Researcher: The target is the transcriptional regulator MraZ from Eubacteriales.

Target sequence: MDNYLYGYRVHKLDAKSRIAIPSHMRSRLGEEFVASLGLGDFISLYPQDQWEELLNNVQNSKLPTEKKKKISMYLVSSADKVNLDSQGRLLISERLKDKVALAGEKEAVVFGNINHIEIWNKAKFEDQVASISKEEVIDIMDELNGIGI

Starting minibinder sequence: GISKEEFKEKLIKIAKKMLKEMETGDLSELLKESQKELEEVFKEYGKNNPKEGEELSKIFKTLFDEAPEGISEKAVFIAVLRMLMVIIAYFSQ

Backbone model:
Amino acid sequence: MDNYLYGYRVHKLDAKSRIAIPSHMRSRLGEEFVASLGLGDFISLYPQDQWEELLNNVQNSKLPTEKKKKISMYLVSSADKVNLDSQGRLLISERLKDKVALAGEKEAVVFGNINHIEIWNKAKFEDQVASISKEEVIDIMDELNGIGI
Amino acid sequence: GISKEEFKEKLIKIAKKMLKEMETGDLSELLKESQKELEEVFKEYGKNNPKEGEELSKIFKTLFDEAPEGISEKAVFIAVLRMLMVIIAYFSQ
Repeated sequence: MDNYLYGYRVHKLDAKSRIAIPSHMRSRLGEEFVASLGLGDFISLYPQDQWEELLNNVQNSKLPTEKKKKISMYLVSSADKVNLDSQGRLLISERLKDKVALAGEKEAVVFGNINHIEIWNKAKFEDQVASISKEEVIDIMDELNGIGI
Repeated sequence: GISKEEFKEKLIKIAKKMLKEMETGDLSELLKESQKELEEVFKEYGKNNPKEGEELSKIFKTLFDEAPEGISEKAVFIAVLRMLMVIIAYFSQ
């Protein structure tokens, strides 16, 4: 039973802004899934059940109400229901492509991260050093227990 | 075998070690050590949870061993750390 999204590939981003999703990730996505901005410099692809769980987890988290509103607005305002074409390719919207520095790029990293897929500008993927302190990361991890970010 | 609580605690300890040492240590050595430590924890957890232990071992082995062409050890290290954080969160539900 393949419940987890994992592995990573560098795939071409064609002239029409389409990118192939690795074949072992496609069945978990389903026929319709959600593409949105990730909580970082990447596009996220959520299976429908994981999208719904993400929104519920944000709403039910211990975060301050104003932070919940900001995160929900960020996620929902960029979200589209999407499908793969018959060749397993995702059409990336111009808005999403611009927001994550994929405009003009000929390739991207497709990274499975357990409950979602992340699509990254390759240079950004190489440069993923967190700017927040190690103590803040640990505190966030302890406080946001159960949020699949 | 170890409990889910002990498993989660061991994963957190490894993640904290990776965060602490990522800027000061030899990255190749830290990657090898982290892979070995994770494999041992998955084996211990797998004694009472064989399917989950085997699946987690395969997932992380793929990250360590199957990096695409042009992806540096630094990017592999960060990808492992980020996936480890998601696994920790998943087991905290």

Modeller: All structures and binding effects here come from computation, not measurement.

Researcher: What do K20E, E55Q and R82K do to the binder in the first trial?

Modeller: They are predicted to be tolerated, with affinity about unchanged. On helix 4, Lys82 keeps arginine's salt bridge to target Glu118 and trades a hydrogen bond to Gln128 for packing against Phe111, Trp120 and Gln128. On helix 3, residue 55 leaves target Tyr4 to hydrogen-bond with the Met1 backbone, while residue 20 stays peripheral. The starting design remains the parent.

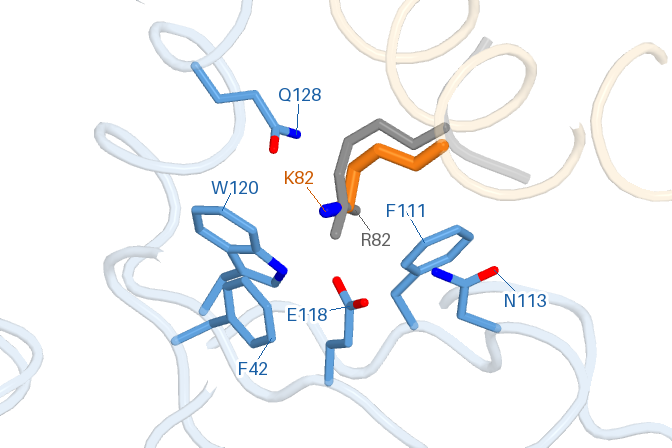
R82K near target Phe111, Glu118, Trp120 and Gln128, with the old side chain gray, the new one orange and target residues blue. These views use one predicted model apiece and draw its polar contacts as dashes; the text counts only contacts that most of the models share.

Researcher: What about T62W, A75Y and A89L?

Modeller: Predicted affinity is far lower. In the parent, Thr62 on helix 3 rests on target Tyr6. On helix 4, Ala75 meets target Phe125 and Glu126, and Ala89 has no regular partner. All three grow, so crowding is plausible, but the variant cannot be placed reliably enough to tell.

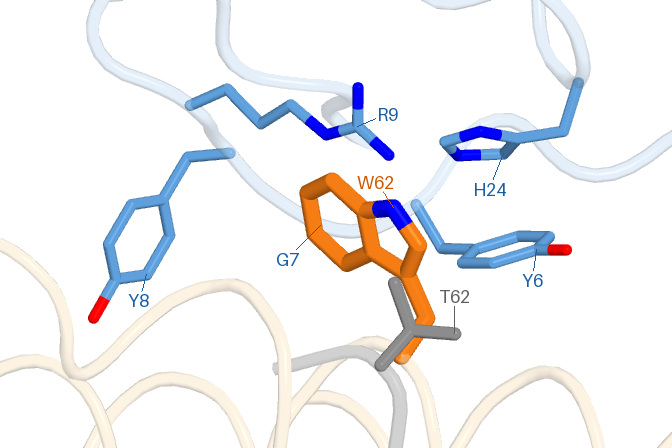
T62W beside target Tyr6, Tyr8 and His24.

Researcher: And L19Q with L63I?

Modeller: The pair is predicted to be highly damaging, and no dependable binding arrangement emerges. The parent's Leu19, on helix 1, lies against target Lys134 and Val137, and its Leu63, on helix 3, against target Tyr8. Polar glutamine may suit the valine poorly, though neither mutation is isolated.

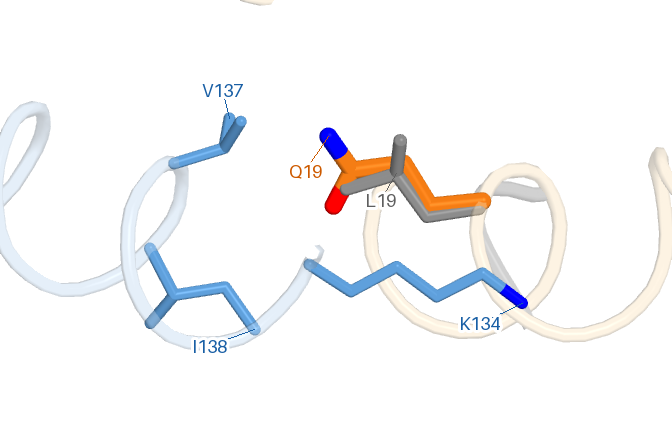
L19Q overlaid on the parent's pose, near target Lys134, Val137 and Ile138.

Researcher: How do K20R, I59E and M83H fare?

Modeller: Predicted affinity decreases sharply, and the binder's placement becomes uncertain. In the parent, Lys20 hardly reaches the target, but Ile59 on helix 3 covers target Tyr4 and Tyr6, and Met83 on helix 4 meets target Phe111 and Ile114. Burying charged or polar groups there is probably costly.

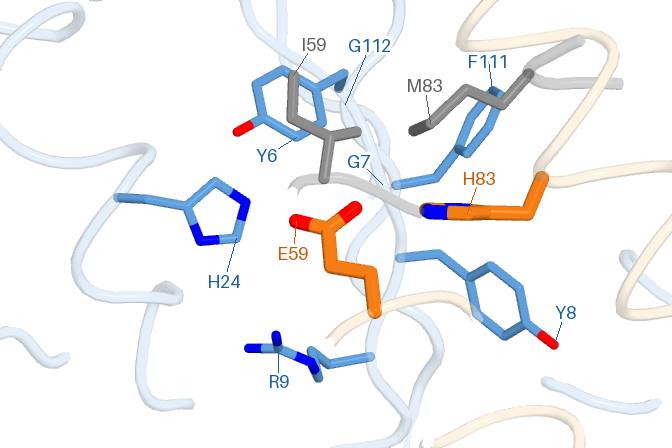
M83H and I59E with target Tyr6, Tyr8 and Phe111.

Researcher: What happens with G70Y and Y90E?

Modeller: This is expected to be a much weaker binder. The parent's loop residue Gly70 only grazes target Lys122 and Glu126, while Tyr90 on helix 4 leans on target Tyr4. Glycine allows backbone shapes that tyrosine resists, which could matter, but there is no trustworthy structure to check.

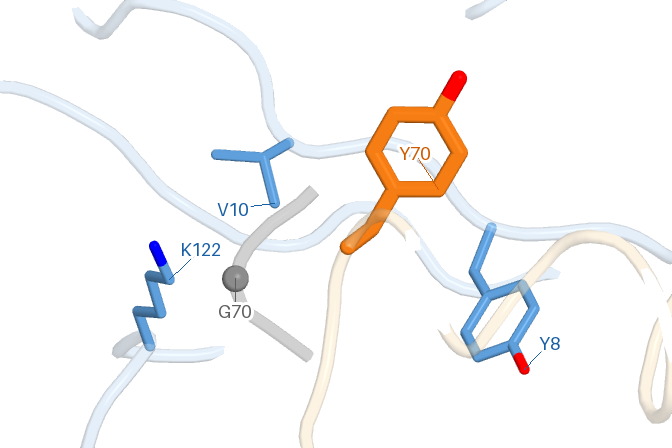
G70Y superimposed on the parent's pose, near target Tyr8, Val10 and Lys122.

Researcher: And E55Q, E73D and Y90E together?

Modeller: Predicted affinity increases, and this becomes the parent. Gln55 swaps packing on target Tyr4 for a hydrogen bond to Asp2, and Glu90 hydrogen-bonds to that tyrosine instead of leaning on it. Residue 73 still has no steady partner. The binder shifts, bringing its Glu52 and Leu56 onto target Met1 and its Lys74 to the backbone of target Val129. Since Y90E fits here, G70Y looks the likelier problem in the previous trial.

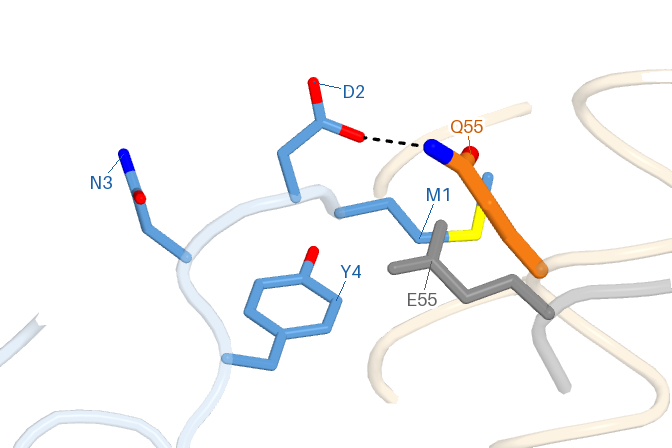
E55Q beside target Met1, Asp2 and Tyr4.

Researcher: What do G70Q, M85Y and V86F do?

Modeller: They are predicted to destabilize the complex. On helix 4, Tyr85 retains target Met141 but loses Asn145, and Phe86 retains target Ile114 but loses Tyr4. Residue 70 stays marginal. The binder's Leu63, Ala67 and Pro68 lose contacts with target Tyr8, so the rings may disturb how the helices sit.

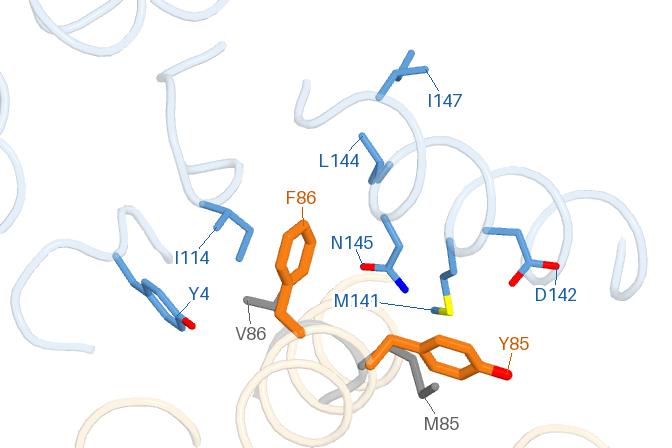
M85Y and V86F among target Tyr4, Ile114, Met141 and Asn145.

Researcher: How about K20Q and A75Y?

Modeller: Predicted affinity is lower. Tyr75 on helix 4 adds target Tyr8 and Phe111 to alanine's partners, Phe125 and Val129. However, in the preceding binder loop, Ile71 leaves target Phe125 and Ser72 loses its hydrogen bonds to target Glu126. With residue 20 still scarcely involved, the ring seems to gain contacts at its neighbours' expense.

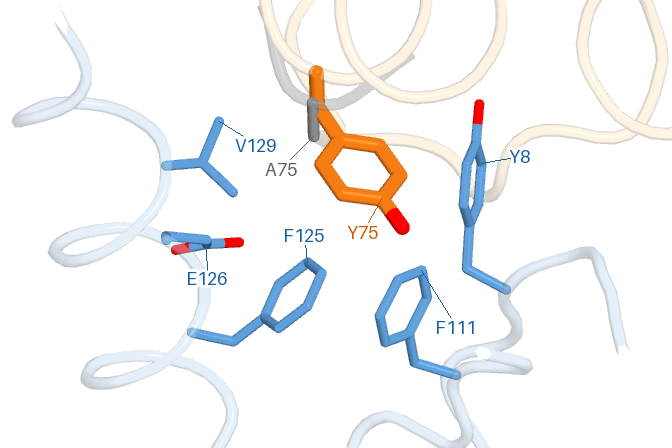
A75Y with target Tyr8, Phe111, Phe125 and Val129.

Researcher: What comes of R82K with M85A?

Modeller: The pair is predicted to be advantageous and is carried forward. Lys82 preserves the parent's hydrogen bond to target Asn113 and adds packing against Ile140 and Leu144. Ala85 keeps target Met141 and exchanges Asn145 for Leu144, which binder Val86 now reaches too. Smaller side chains may let helix 4 settle closer. R82K also appears in the neutral first trial, so any benefit may depend on context.

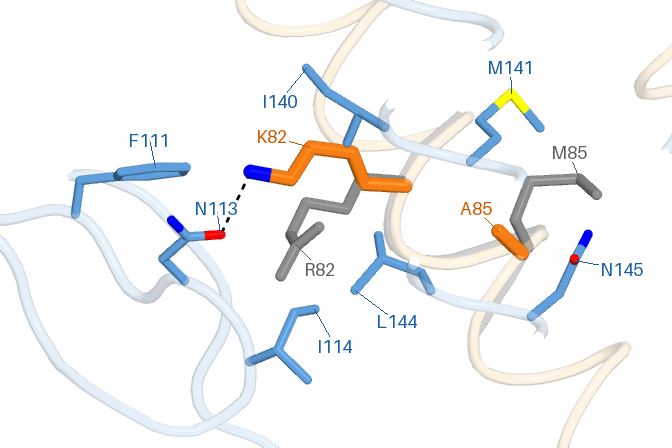
R82K and M85A facing target Asn113, Ile140, Met141 and Leu144.

Researcher: And V76M with I78F?

Modeller: Predicted affinity decreases greatly. On helix 4, Met76 only brushes target Tyr8, where valine packs, while Phe78 keeps isoleucine's target partners, Ile132 and Val137. Binder Glu23 loses its hydrogen bond to the target Lys134 backbone, and binder Ile71 leaves target Val109. Added bulk may unsettle the fit, though the contacts hardly explain so large a drop.

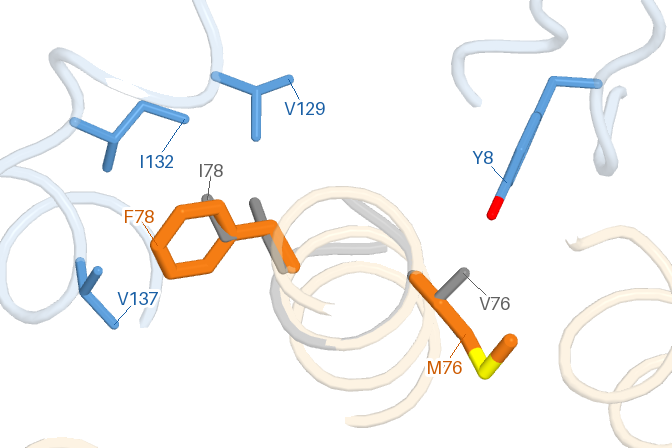
I78F and V76M near target Tyr8, Ile132 and Val137.

Researcher: What is the result of K16M, I59M and S92F?

Modeller: They are predicted to destabilize the complex severely. Residue 16 on helix 1 moves from target Ile149 to Ile138, Met59 reaches beyond target Tyr6 to Tyr4 and Ile114, and Phe92 loses serine's faint touch on target Ile147. The binder repositions, and its Leu19 loses packing on target Ile138 and Met141 and a backbone hydrogen bond to Lys134. Those losses may outweigh the gains.

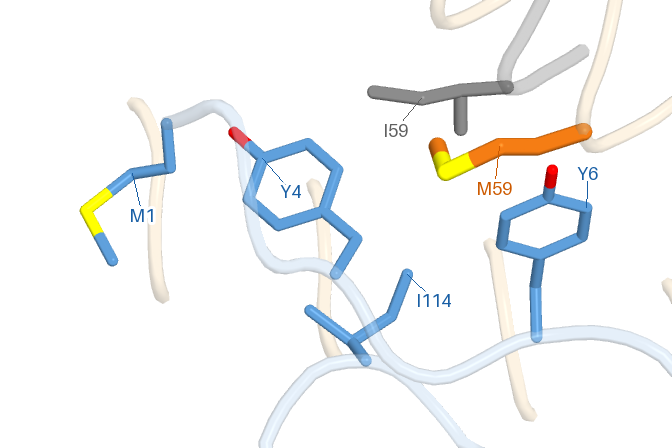
I59M beside target Tyr4, Tyr6 and Ile114.

Researcher: How do K58F and P68V fare?

Modeller: The variant is expected to be a weaker binder. Phe58 on helix 3 packs against target Tyr6, which lysine only skims, but loop residue 68 loses target Tyr8 while keeping Arg9 and Val10. Binder Met83 also leaves target Ile114. Proline's rigidity may help shape this loop.

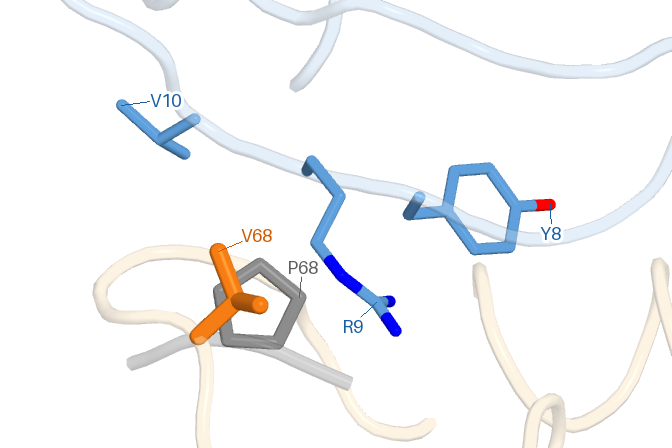
P68V alongside target Tyr8, Arg9 and Val10.

Researcher: And S72T, V86I and E90F?

Modeller: They are predicted to be very damaging. In the parent, loop residue Ser72 hydrogen-bonds to target Glu126, Val86 sits among target Tyr4, Ile114 and Leu144, and Glu90 hydrogen-bonds to target Tyr4. Phenylalanine's side chain cannot make that bond, but the variant's position is too uncertain to assign a cause.

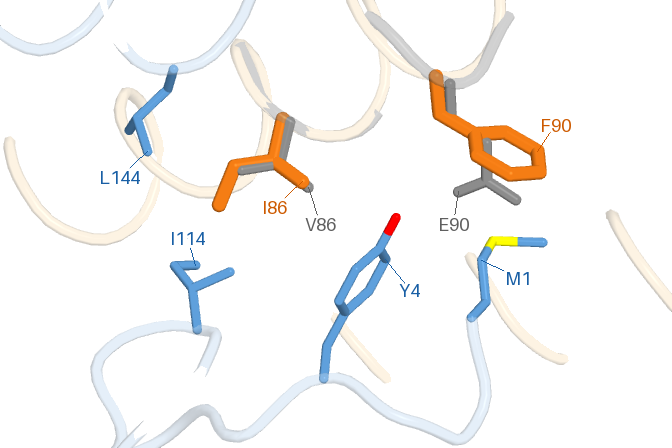
V86I and E90F overlaid on the parent's pose, near target Tyr4, Ile114 and Leu144.

Researcher: What follows from E23R and Q55N?

Modeller: Predicted affinity decreases. Loop residue Arg23 removes a like-charge pairing with target Glu135 and still touches Lys134, but loses the hydrogen bond to its backbone. Asn55, perhaps too short, loses glutamine's hydrogen bond to target Asp2 and hardly reaches Met1. Relieving repulsion apparently does not compensate.

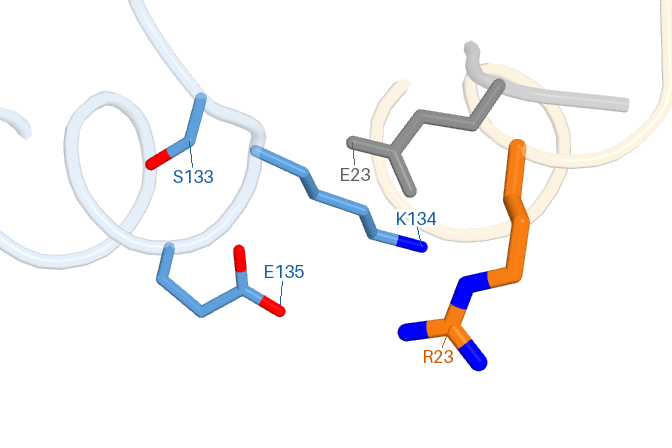
E23R beside target Lys134 and Glu135.

Researcher: What about K58E, L63I and E66S?

Modeller: Predicted affinity is higher, and these helix 3 mutations join the parent. Ser66 gives up glutamate's salt bridge and backbone hydrogen bond to target Arg9, instead nestling against Tyr8 and hydrogen-bonding to its backbone. Ile63 packs against target Tyr6, where leucine makes only light contact, and residue 58 stays at the edge. A closer fit may be worth more than the salt bridge. The acceptance of L63I also suggests L19Q as the earlier liability.

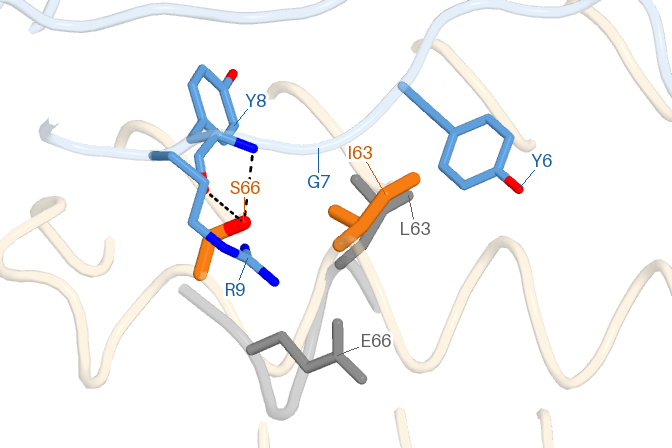
E66S and L63I along target Tyr6, Tyr8 and Arg9.

Researcher: How about S66E, I71A and A85Q?

Modeller: Predicted affinity is much lower. Glu66 keeps serine's contacts with target Tyr8, and Gln85 adds target Asn145 and a hydrogen bond to the Leu144 backbone. In the binder loop, however, Ala71 retains only target Tyr8, losing Val109 and Phe125. That lost hydrophobic packing is a plausible cause.

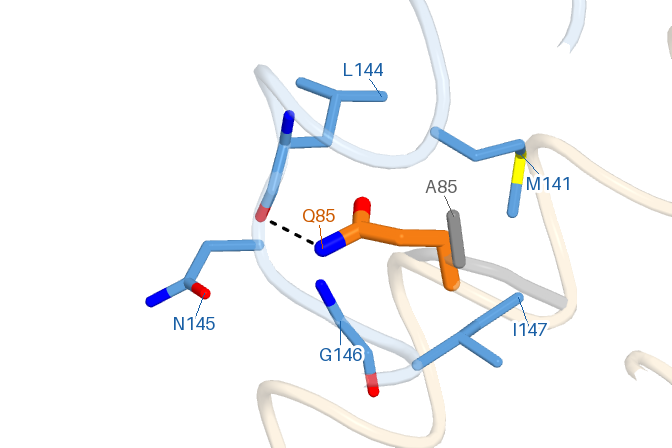
A85Q with target Met141, Leu144 and Asn145.

Researcher: And I59L, S66Y and I71V?

Modeller: This is expected to be a far weaker binder. Leu59 stays on target Tyr6, but Tyr66 loses serine's hold on target Tyr8 and merely grazes Arg9. Val71, like alanine, misses target Val109 and Phe125, suggesting that isoleucine's extra reach matters.

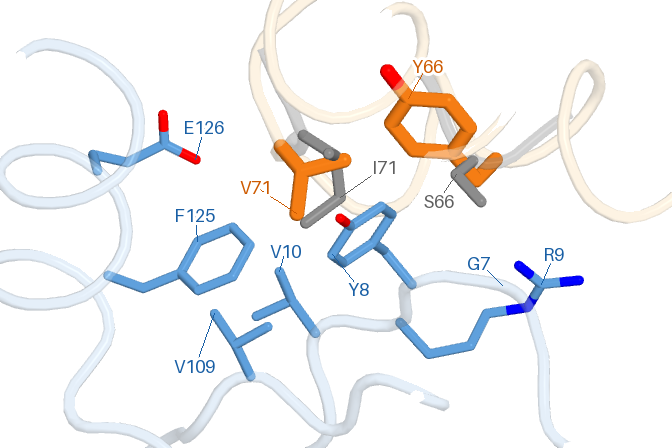
I71V and S66Y near target Tyr8, Arg9, Val109 and Phe125.

Researcher: Which design is best overall?

Modeller: The one carrying E55Q, K58E, L63I, E66S, E73D, R82K, M85A and Y90E. Its predicted affinity is far higher than the starting design's, and its interface is modelled with confidence.

Final sequence: GISKEEFKEKLIKIAKKMLKEMETGDLSELLKESQKELEEVFKEYGKNNPKEGEQLSEIFKTIFDSAPEGISDKAVFIAVLKMLAVIIAEFSQ

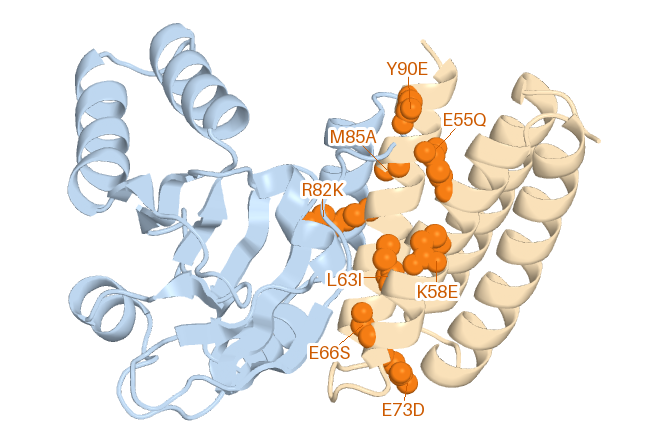
The final complex, with the target pale blue, the binder pale orange and side chains that differ from the start as orange spheres.

Researcher: What does this target want from a binder?

Modeller: The predictions favor aliphatic side chains on its hydrophobic patches: Leu19 against target Val137, Ile138 and Met141; Ile59 and Ile63 against target Tyr6; Ile71 among target Tyr8, Val109 and Phe125; and Ile78 against target Ile132 and Val137. On helix 4, they favor compact Ala75, Ala85 and Val86, with Lys82 reaching target Asn113. They also favor hydrogen bonds from the binder's Ser66, Ser72 and Glu90 to the target's Tyr8 backbone, Glu126 and Tyr4, respectively.

Because the mutations come in groups, each single-position preference remains an inference. With that caution, the predictions disfavor aromatic bulk at binder positions 75, 78, 85 and 86, polar replacements at 19, 59 and 83, shortening Ile71, and replacing Pro68 or Gly70.